# Shaping a nanobody against a bacterial HPt domain

The target, a bacterial HPt domain-containing protein: MNFKESAENLGLEEDEYLELIDLFVEVGKTDLDKLQSGIDDENAEEVAKAAHSLKGASGNLGLMEFFQIAKKIEEKGRNGQLEGTAEATRALKERLKAVAEFSRSA

The starting binder, a nanobody (VHH): EVQLVESGGGLVQPGGSLRLSCAASGVTSDTYTMGWFRQAPGKGREFVATHRRIGTIDRTNYADSVKGRFTISRDNAGNSVYLQMNSLRAEDTAVYYCLFEEINLLGYNGRYSYWGQGTQVTVSS

Computed backbone of the complex, before any changes:
Amino acid sequence: MNFKESAENLGLEEDEYLELIDLFVEVGKTDLDKLQSGIDDENAEEVAKAAHSLKGASGNLGLMEFFQIAKKIEEKGRNGQLEGTAEATRALKERLKAVAEFSRSA
Amino acid sequence: EVQLVESGGGLVQPGGSLRLSCAASGVTSDTYTMGWFRQAPGKGREFVATHRRIGTIDRTNYADSVKGRFTISRDNAGNSVYLQMNSLRAEDTAVYYCLFEEINLLGYNGRYSYWGQGTQVTVSS
Repeated sequence: MNFKESAENLGLEEDEYLELIDLFVEVGKTDLDKLQSGIDDENAEEVAKAAHSLKGASGNLGLMEFFQIAKKIEEKGRNGQLEGTAEATRALKERLKAVAEFSRSA
Repeated sequence: EVQLVESGGGLVQPGGSLRLSCAASGVTSDTYTMGWFRQAPGKGREFVATHRRIGTIDRTNYADSVKGRFTISRDNAGNSVYLQMNSLRAEDTAVYYCLFEEINLLGYNGRYSYWGQGTQVTVSS
């Protein structure tokens, strides 16, 4: 993760970008809960919807590894194929924790 | 869709003051920049002043030509921005355009810029 480069690409100061990262972490926790609930309920539409939100937010912030995982989950949800989505969601939860920890150490 | 309504332009003598207003409607984010650009006849649009809010951070910027004379401010309760213009000079004569620019964290839509239709400021004896 290169927060300085990502902030520059958005035309923001680093402190402003870190504020957006903090908002992303907060919103992302909510969206990950919705994603997990959709998986638990075998609700492919809810899975796709929650993954779409995570994909968009992470893409806008330049969090490309997070974005790629969310994109894959969204595609699986749209196709009604939920195999592997629980494992991918766990990976997103770990990455969200890493983003939050990196933001605090910056 | 964001829409902008500008007001407050007019004719004023050198040394006088005007206050421009820009009200934004349709705003869905609290992460945005509002501000003012101006365009004199035969010239391109020139930066005047901006107020950017991201989270708890507020940041203002001014063009050198207006520092100390113009003040940008924002309605804490609404999505309006104001430009207090003091000590006006003939070279301040221009159409003043409101800018609204937001960062959309939902979906793939990044930053969007919206422009008002402009309000004329004329500084003349």

The site lay mostly on the target's helices. Glu13, Asp15, Glu16 and Glu19 formed an acidic patch, while Leu10, Leu12, Leu20, Leu23, Phe24, Val27, Ala57 and Leu61 offered a nonpolar surface, with the polar Asn60 alongside.

The nanobody, numbered sequentially here rather than by an antibody scheme, approached with its CDR2 and CDR3 loops. In CDR2, Arg52 and Arg59 made salt bridges to the acidic patch. In CDR3, Leu105 rested on the nonpolar surface, and the backbone hydrogen-bonded to target Asn60.

Every structure and outcome below was computed, and none was measured. Each trial mutated the best design so far, called the parent sequence, and was compared with it.

## The acidic patch and its surroundings

Trial 1 combined I54V in CDR2 with G110P in CDR3, and it came out ahead in the prediction. Binder Val54, a carbon shorter than isoleucine, kept its contacts with target Glu16 and Leu20 but gave up Leu12. Binder Pro110 settled against target Asn60, which the glycine had only grazed. Elsewhere in CDR3, the Leu105 backbone gained a hydrogen bond to target Asn60, Leu106 reached target Val27, and Tyr108 met target His52.

Proline restricts a backbone that glycine leaves flexible, so it may have steadied the loop, although neither mutation was tested alone. Both were carried forward.

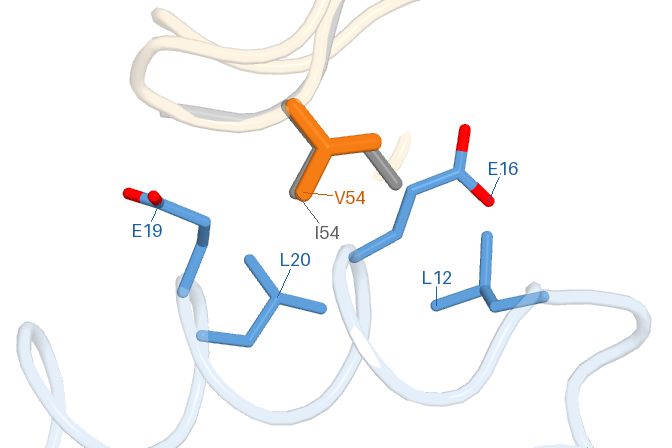
I54V is shown with the old side chain in gray, the new one in orange, and target Leu12, Glu16, Glu19 and Leu20 in blue. These views use one predicted model apiece and draw its polar contacts as dashes; the text goes by what most predictions agree on, which may be fewer bonds.

Trial 2 paired R59L with L106N, and computed binding went down sharply. In the parent sequence, Arg59 formed salt bridges with target Asp15 and Glu16, while Leu106 lay against target Leu23, Phe24, Val27 and Ala57. The variant could not be placed reliably, so it offered no new contacts to read. Removing a positive charge from beside acids and putting an amide against nonpolar side chains were both plausible causes.

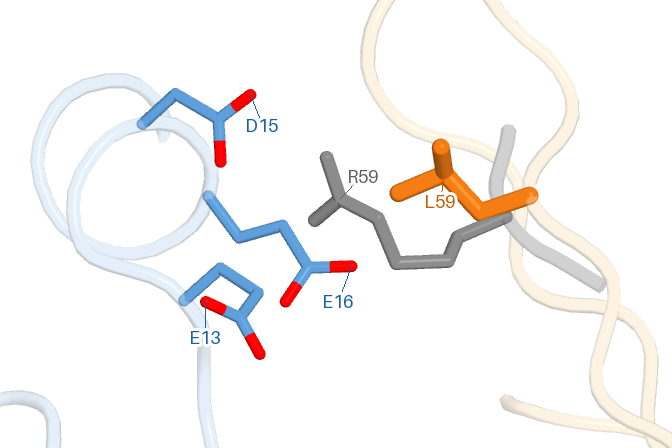
R59L is overlaid on the parent's pose, beside target Glu13, Asp15 and Glu16.

Trial 3 made the single mutation R52G, which gave a far poorer predicted binder. Binder Arg52 had leaned on target Leu12 and formed a salt bridge with target Glu16. Arginine suits such a boundary because it carries a charge at the end of a long hydrocarbon stem. Glycine supplies neither feature, which probably explained why the nanobody no longer had a well-defined position on the target.

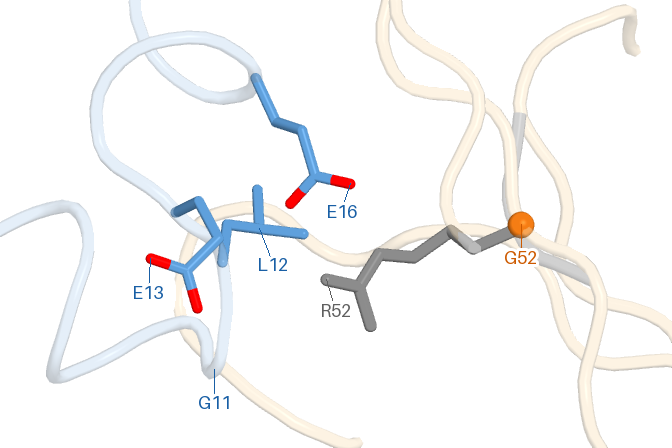
R52G is overlaid on the parent's pose, near target Gly11, Leu12, Glu13 and Glu16.

## CDR3 and the nonpolar surface

Trial 4 introduced I103F and L106F, and the modelled interaction got stronger. Binder Ile103 had only skimmed target Leu12, whereas Phe103 lay against target Leu10 and Leu20. Binder Phe106 kept the leucine's contacts with target Phe24, Val27 and Ala57, though not Leu23. Binder Leu105 shifted from target Leu20 to Leu23 and Phe24, and binder Tyr108 left target His52.

The larger rings seemed to let the loop cover the nonpolar surface more fully, but their separate contributions were unknown. Both mutations entered the parent sequence.

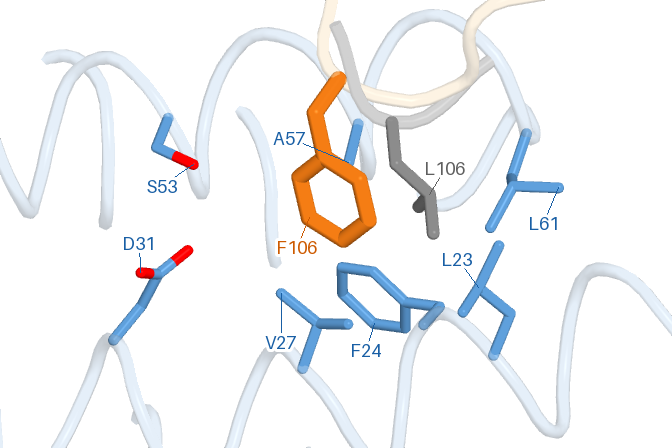
L106F is shown among target Leu23, Phe24, Val27, Ala57 and Leu61.

Trial 5 tested F103R, which came out far behind in the prediction. Binder Arg103 hydrogen-bonded to the backbone of target Leu10 but lost the ring's nonpolar contacts with Leu10 and Leu20. Binder Arg111 lost its own hydrogen bond to that backbone, while binder Thr31 and Pro110 parted from target Leu20 and Asn60, respectively. The new hydrogen bond thus appeared merely to replace an existing one, at the cost of hydrophobic burial.

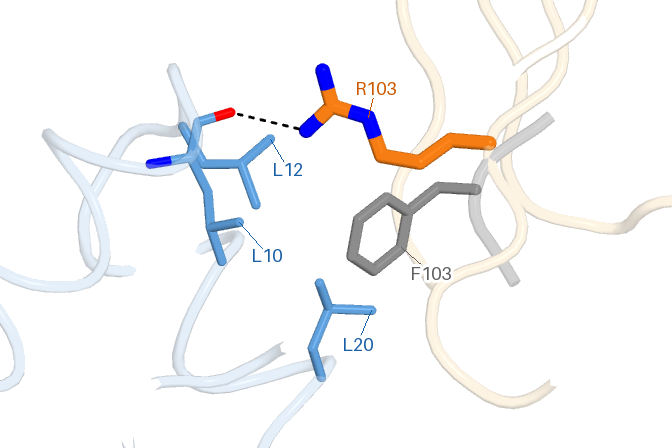
F103R is shown with target Leu10, Leu12 and Leu20.

## From target Glu19 across to Asn60

With G55E in trial 6, computed binding went down steeply. Binder Gly55 had sat just within reach of target Glu19, and the variant found no dependable placement. The likeliest reading was repulsion, since the mutation put a carboxylate next to the acidic patch. A residue with almost no contact can still be sensitive to the charge placed there.

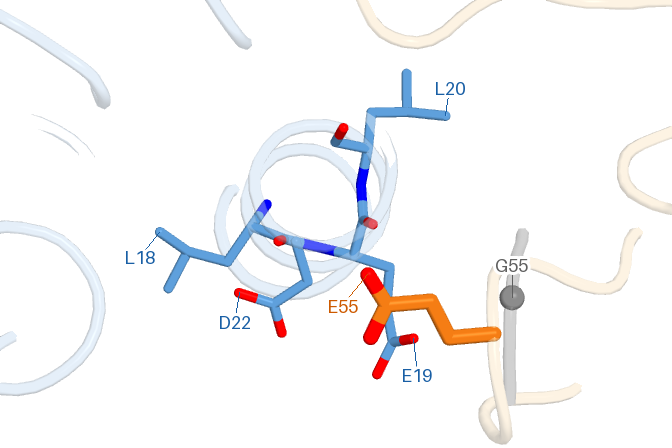
G55E is overlaid on the parent's pose, near target Leu18, Glu19, Leu20 and Asp22.

Trial 7 brought together R59S and L105S, and the modelled interaction got much weaker. Binder Arg59 had supplied salt bridges to target Asp15 and Glu16, and binder Leu105 had nestled among target Leu23, Phe24, Ala57 and Leu61. Small, polar serine could hardly be expected to fill either role. The variant's position was too uncertain to interpret, and the loss could not be divided between the mutations.

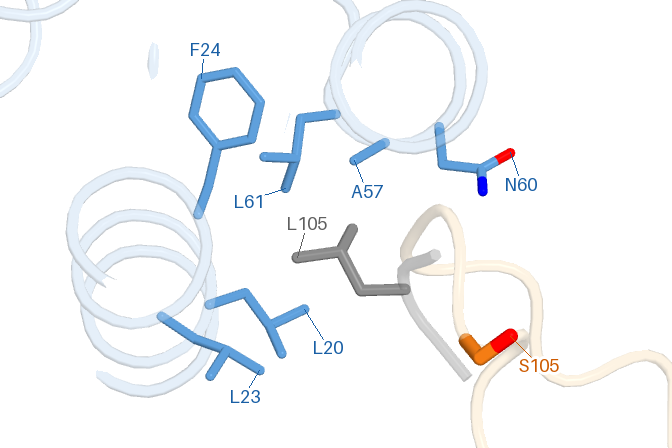
L105S is overlaid on the parent's pose, among target Leu20, Leu23, Phe24, Ala57, Asn60 and Leu61.

Trial 8, F106T, produced a poorer predicted binder. Where the phenylalanine had covered target Phe24, Val27 and Ala57, the threonine made only glancing contact with target Ser53 and Asn60. Neighbouring binder Leu105 also lost target Phe24. Threonine was probably too short and too polar for a surface that both leucine and phenylalanine had reached.

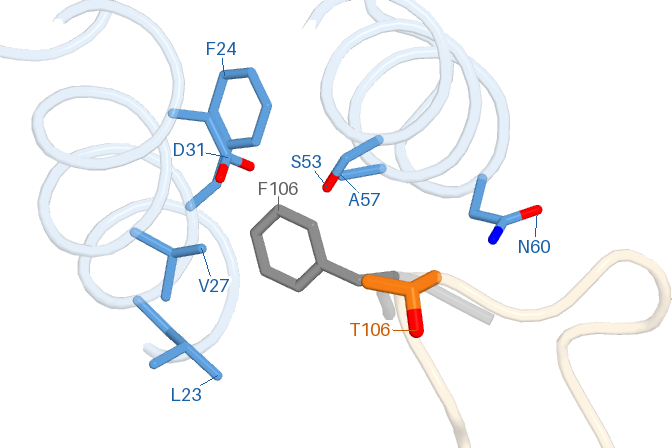
F106T is shown with target Phe24, Val27, Ser53, Ala57 and Asn60.

Trial 9 added a methyl group through G107A and came out ahead in the prediction. Binder Gly107 had made a backbone hydrogen bond to target Asn60 in the starting design, but in the parent sequence it only brushed that residue. With alanine the bond returned, although binder Thr31 lost contact with target Leu20. Because the bond came from the backbone, the methyl group probably acted indirectly, by favouring a suitable loop shape. G107A was carried forward.

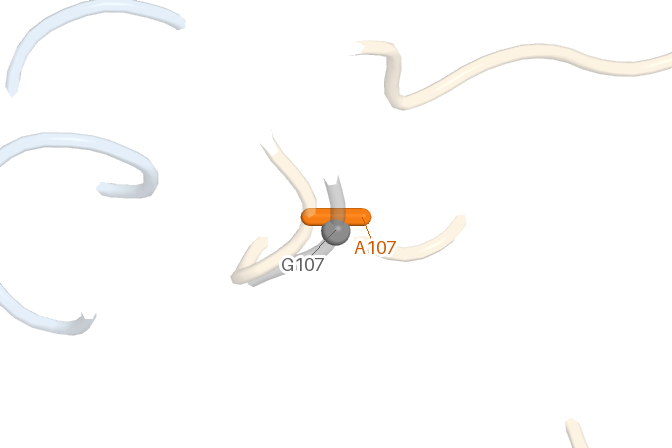
G107A is shown with no target residue close enough to be drawn.

Trial 10 combined G55L with Y108E, and computed binding stayed about level. Binder Leu55 reached target Glu19, Leu20 and Leu23, while binder position 108 exchanged a faint contact with target Asn60 for an equally faint one with His52. The added contacts brought no net benefit, so the parent sequence was retained. Still, the room found for leucine suggested that glutamate's difficulty at position 55 had been its charge more than its size.

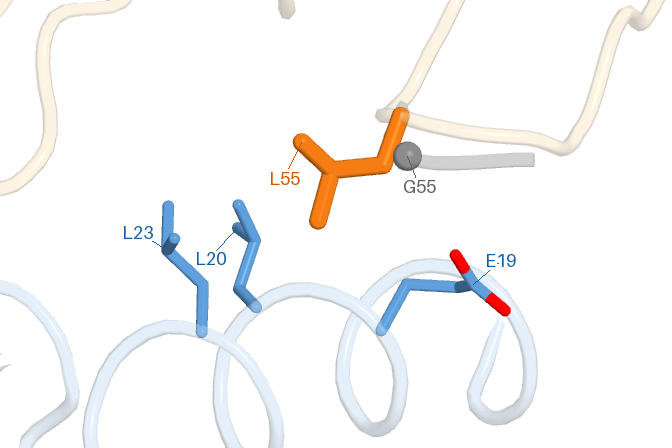
G55L is shown beside target Glu19, Leu20 and Leu23.

## The centre and the rim of the interface

Trial 11 made L105Y and Y108D, and the modelled interaction got weaker. Binder Tyr105 kept the backbone hydrogen bond to target Asn60 and the contact with Leu61, but lay against target Leu10, Leu20 and Asn60 instead of Leu23, Phe24 and Ala57. Binder Phe103 lost its hold on target Leu10 and Leu20. Meanwhile, binder Asp108 gained a hydrogen bond to target His52, and binder Phe106 picked up target Leu23.

The bulky tyrosine may have crowded Phe103 out of its place, although a cost from the aspartate could not be excluded.

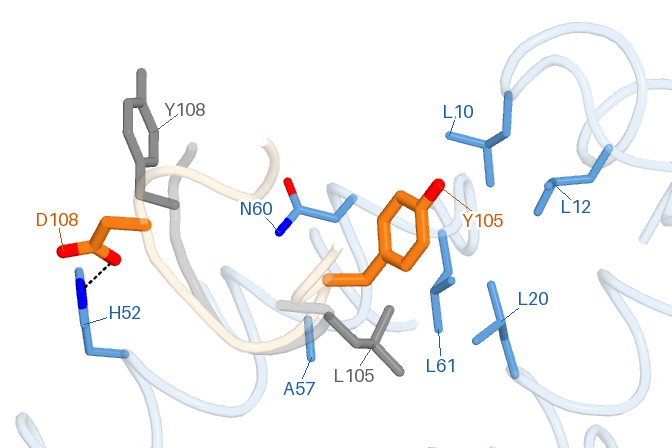
L105Y and Y108D are shown with target Leu10, Leu20, His52, Ala57, Asn60 and Leu61.

Trial 12 joined D30S to G55L and finished roughly even with the parent sequence in the prediction. Position 30, in CDR1, had no lasting contact with the target as either residue. Binder Leu55 again met target Glu19, Leu20 and Leu23, and binder Phe106 gained target Leu23. The contacts did not explain why this extra coverage earned nothing, and neither mutation was kept.

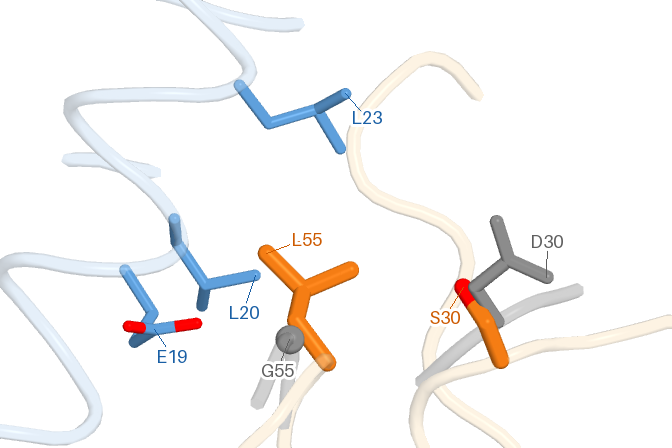
The G55L and D30S variant is shown with target Glu19, Leu20 and Leu23.

Trial 13 tested D30S alone, and computed binding was essentially unchanged. Neither aspartate nor serine engaged the target steadily, so this negative charge apparently mattered little. The mutation was not kept, but the result made it less likely that D30S had concealed a benefit from G55L in the previous trial.

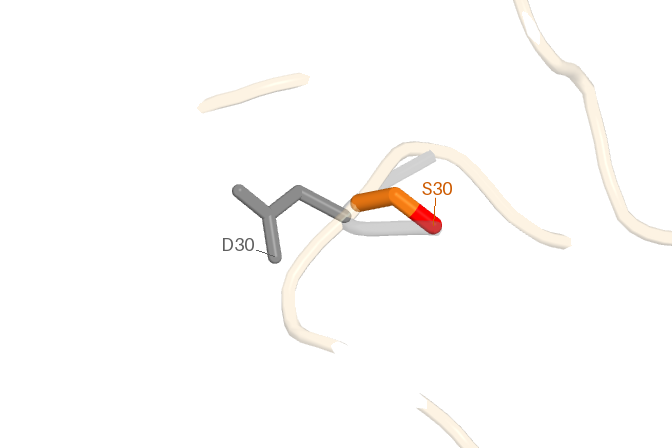
D30S is shown with no target residue near enough to appear.

Trial 14 introduced L105N, and the variant was a much poorer predicted binder. Binder Asn105 preserved the backbone hydrogen bond to target Asn60 but lost the leucine's contacts with target Leu23, Phe24, Ala57 and Leu61. Asparagine is close to leucine in size, but its amide is costly to remove from water without hydrogen-bonding partners. This single mutation therefore pointed to nonpolar character as the main requirement at position 105.

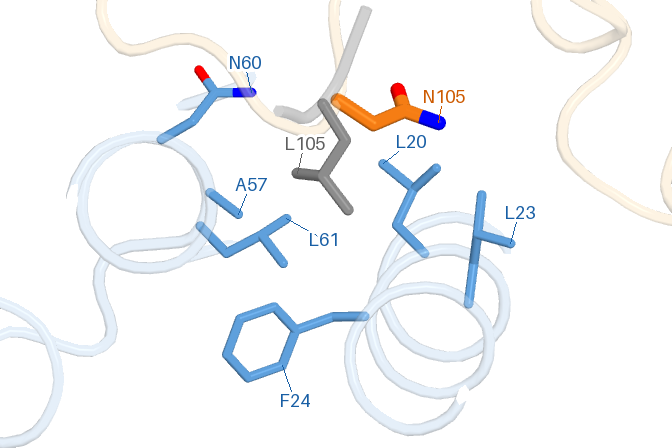
L105N is shown among target Leu20, Leu23, Phe24, Ala57, Asn60 and Leu61.

In trial 15, S29T and G55L left the modelled interaction about as strong as before. Binder position 29 had no steady partner before or after. Binder Leu55 once more lay against target Glu19, Leu20 and Leu23, while binder Phe106 traded target Phe24 for Leu23. Across its different pairings, Leu55 looked tolerated but offered no evident advantage, and the parent sequence stood.

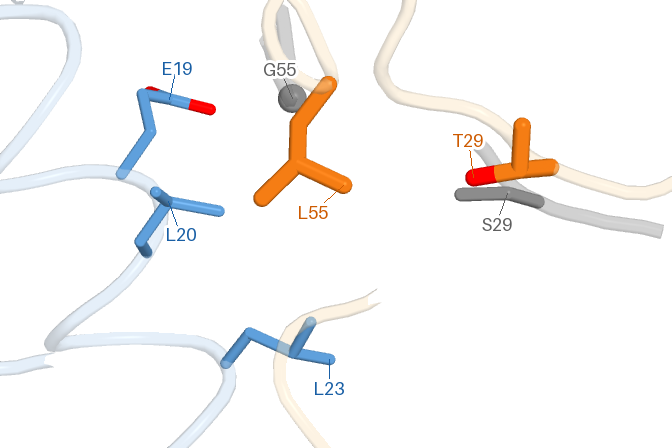
The G55L and S29T variant is shown with target Glu19, Leu20 and Leu23.

Trial 16 paired D58G with S113D and gave a comparable predicted binder. Neither position 58 in CDR2 nor position 113 in CDR3 held a persistent target contact in either design. Removing an acid at one and adding an acid at the other presumably left the interface undisturbed. Neither change was adopted.

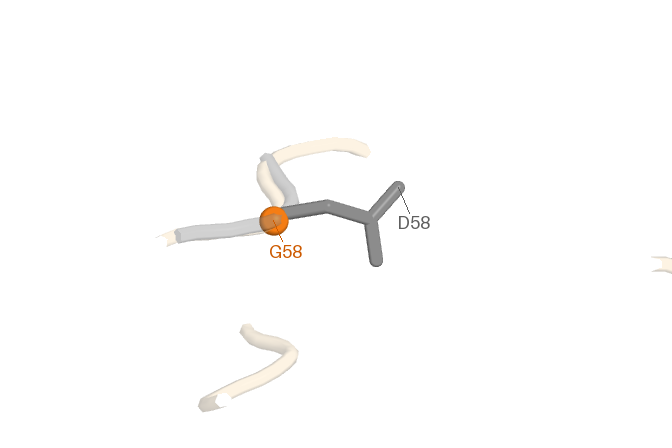
D58G is shown with no target residue within drawing distance.

Trial 17 combined Y108E with S113D, and computed binding hardly moved. Binder Tyr108 had just skirted target Asn60, and Glu108 made only light contact with target His52 and Asn60. Binder Asp113 again had no steady partner. These peripheral positions seemed to accept negative charge, unlike position 55 beside the acidic patch. The parent sequence stayed as it was.

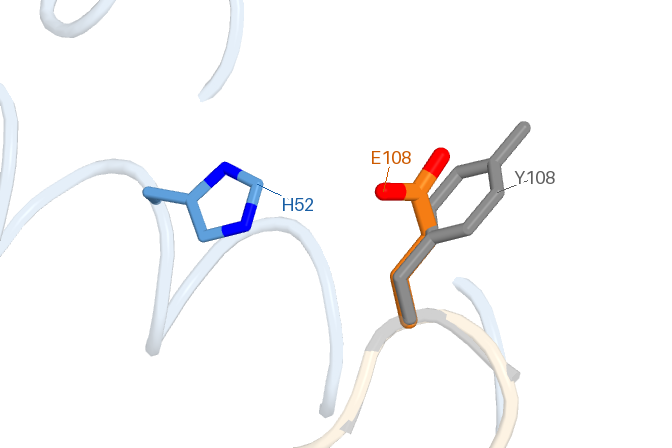
Y108E is shown beside target His52.

Trial 18 made R52D and N104S, and it came out far behind in the prediction. Binder Arg52 had contacted target Leu12 and paired with target Glu16, whereas binder Asn104 had only a marginal contact with target Asn60. No trustworthy arrangement of the complex emerged. Reversing the charge beside target Glu16 was the likelier cause, in keeping with R52G, but N104S was never isolated and could have contributed.

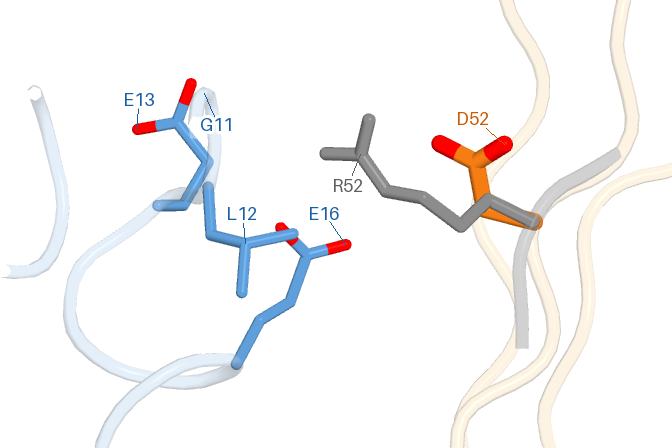
R52D is overlaid on the parent's pose, near target Gly11, Leu12, Glu13 and Glu16.

## The whole interface

The best design overall came from trial 9 and carried I54V, I103F, L106F, G107A and G110P. It was a far better predicted binder than the starting nanobody, and its interface was modelled with moderate confidence.

The final sequence: EVQLVESGGGLVQPGGSLRLSCAASGVTSDTYTMGWFRQAPGKGREFVATHRRVGTIDRTNYADSVKGRFTISRDNAGNSVYLQMNSLRAEDTAVYYCLFEEFNLFAYNPRYSYWGQGTQVTVSS

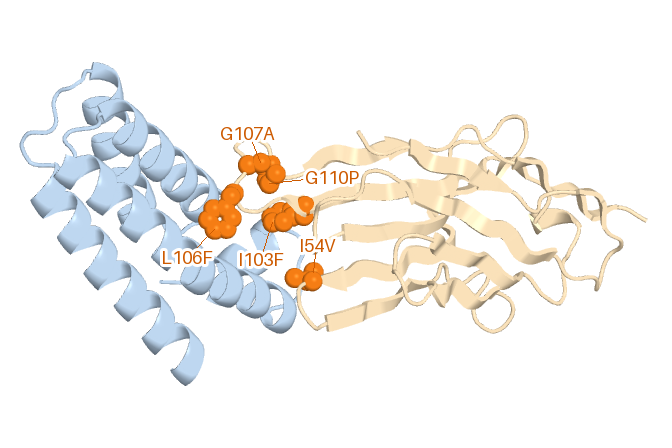
The final complex is shown with the target in pale blue, the binder in pale orange, and the side chains that differ from the start as orange spheres.

At the target's acidic patch, the predictions favoured long, positive side chains: binder Arg52 facing target Glu16, and binder Arg59 facing target Asp15 and Glu16. The evidence was firmer for Arg52, because Arg59 was only ever changed alongside another interface residue. Binder Val54, Thr56 and Ile57 completed this side of the interface.

On the nonpolar surface, the predictions favoured substantial hydrophobic side chains in CDR3, with phenylalanine at 103 and 106 and leucine at 105. Around target Asn60, they favoured a loop containing Ala107 and Pro110 that offered backbone hydrogen bonds from positions 105 and 107. Binder Arg111 added a hydrogen bond to the backbone of target Leu10.

The changes to avoid in the binder, by these predictions, were removing the CDR2 arginines, placing an acid at 52 or 55, and putting polar or charged residues at 103, 105 or 106. Tyrosine at 105 was also suspect. Leucine at 55, glutamate at 108 and the mutations tried at 29, 30, 58 and 113 made little difference to computed binding.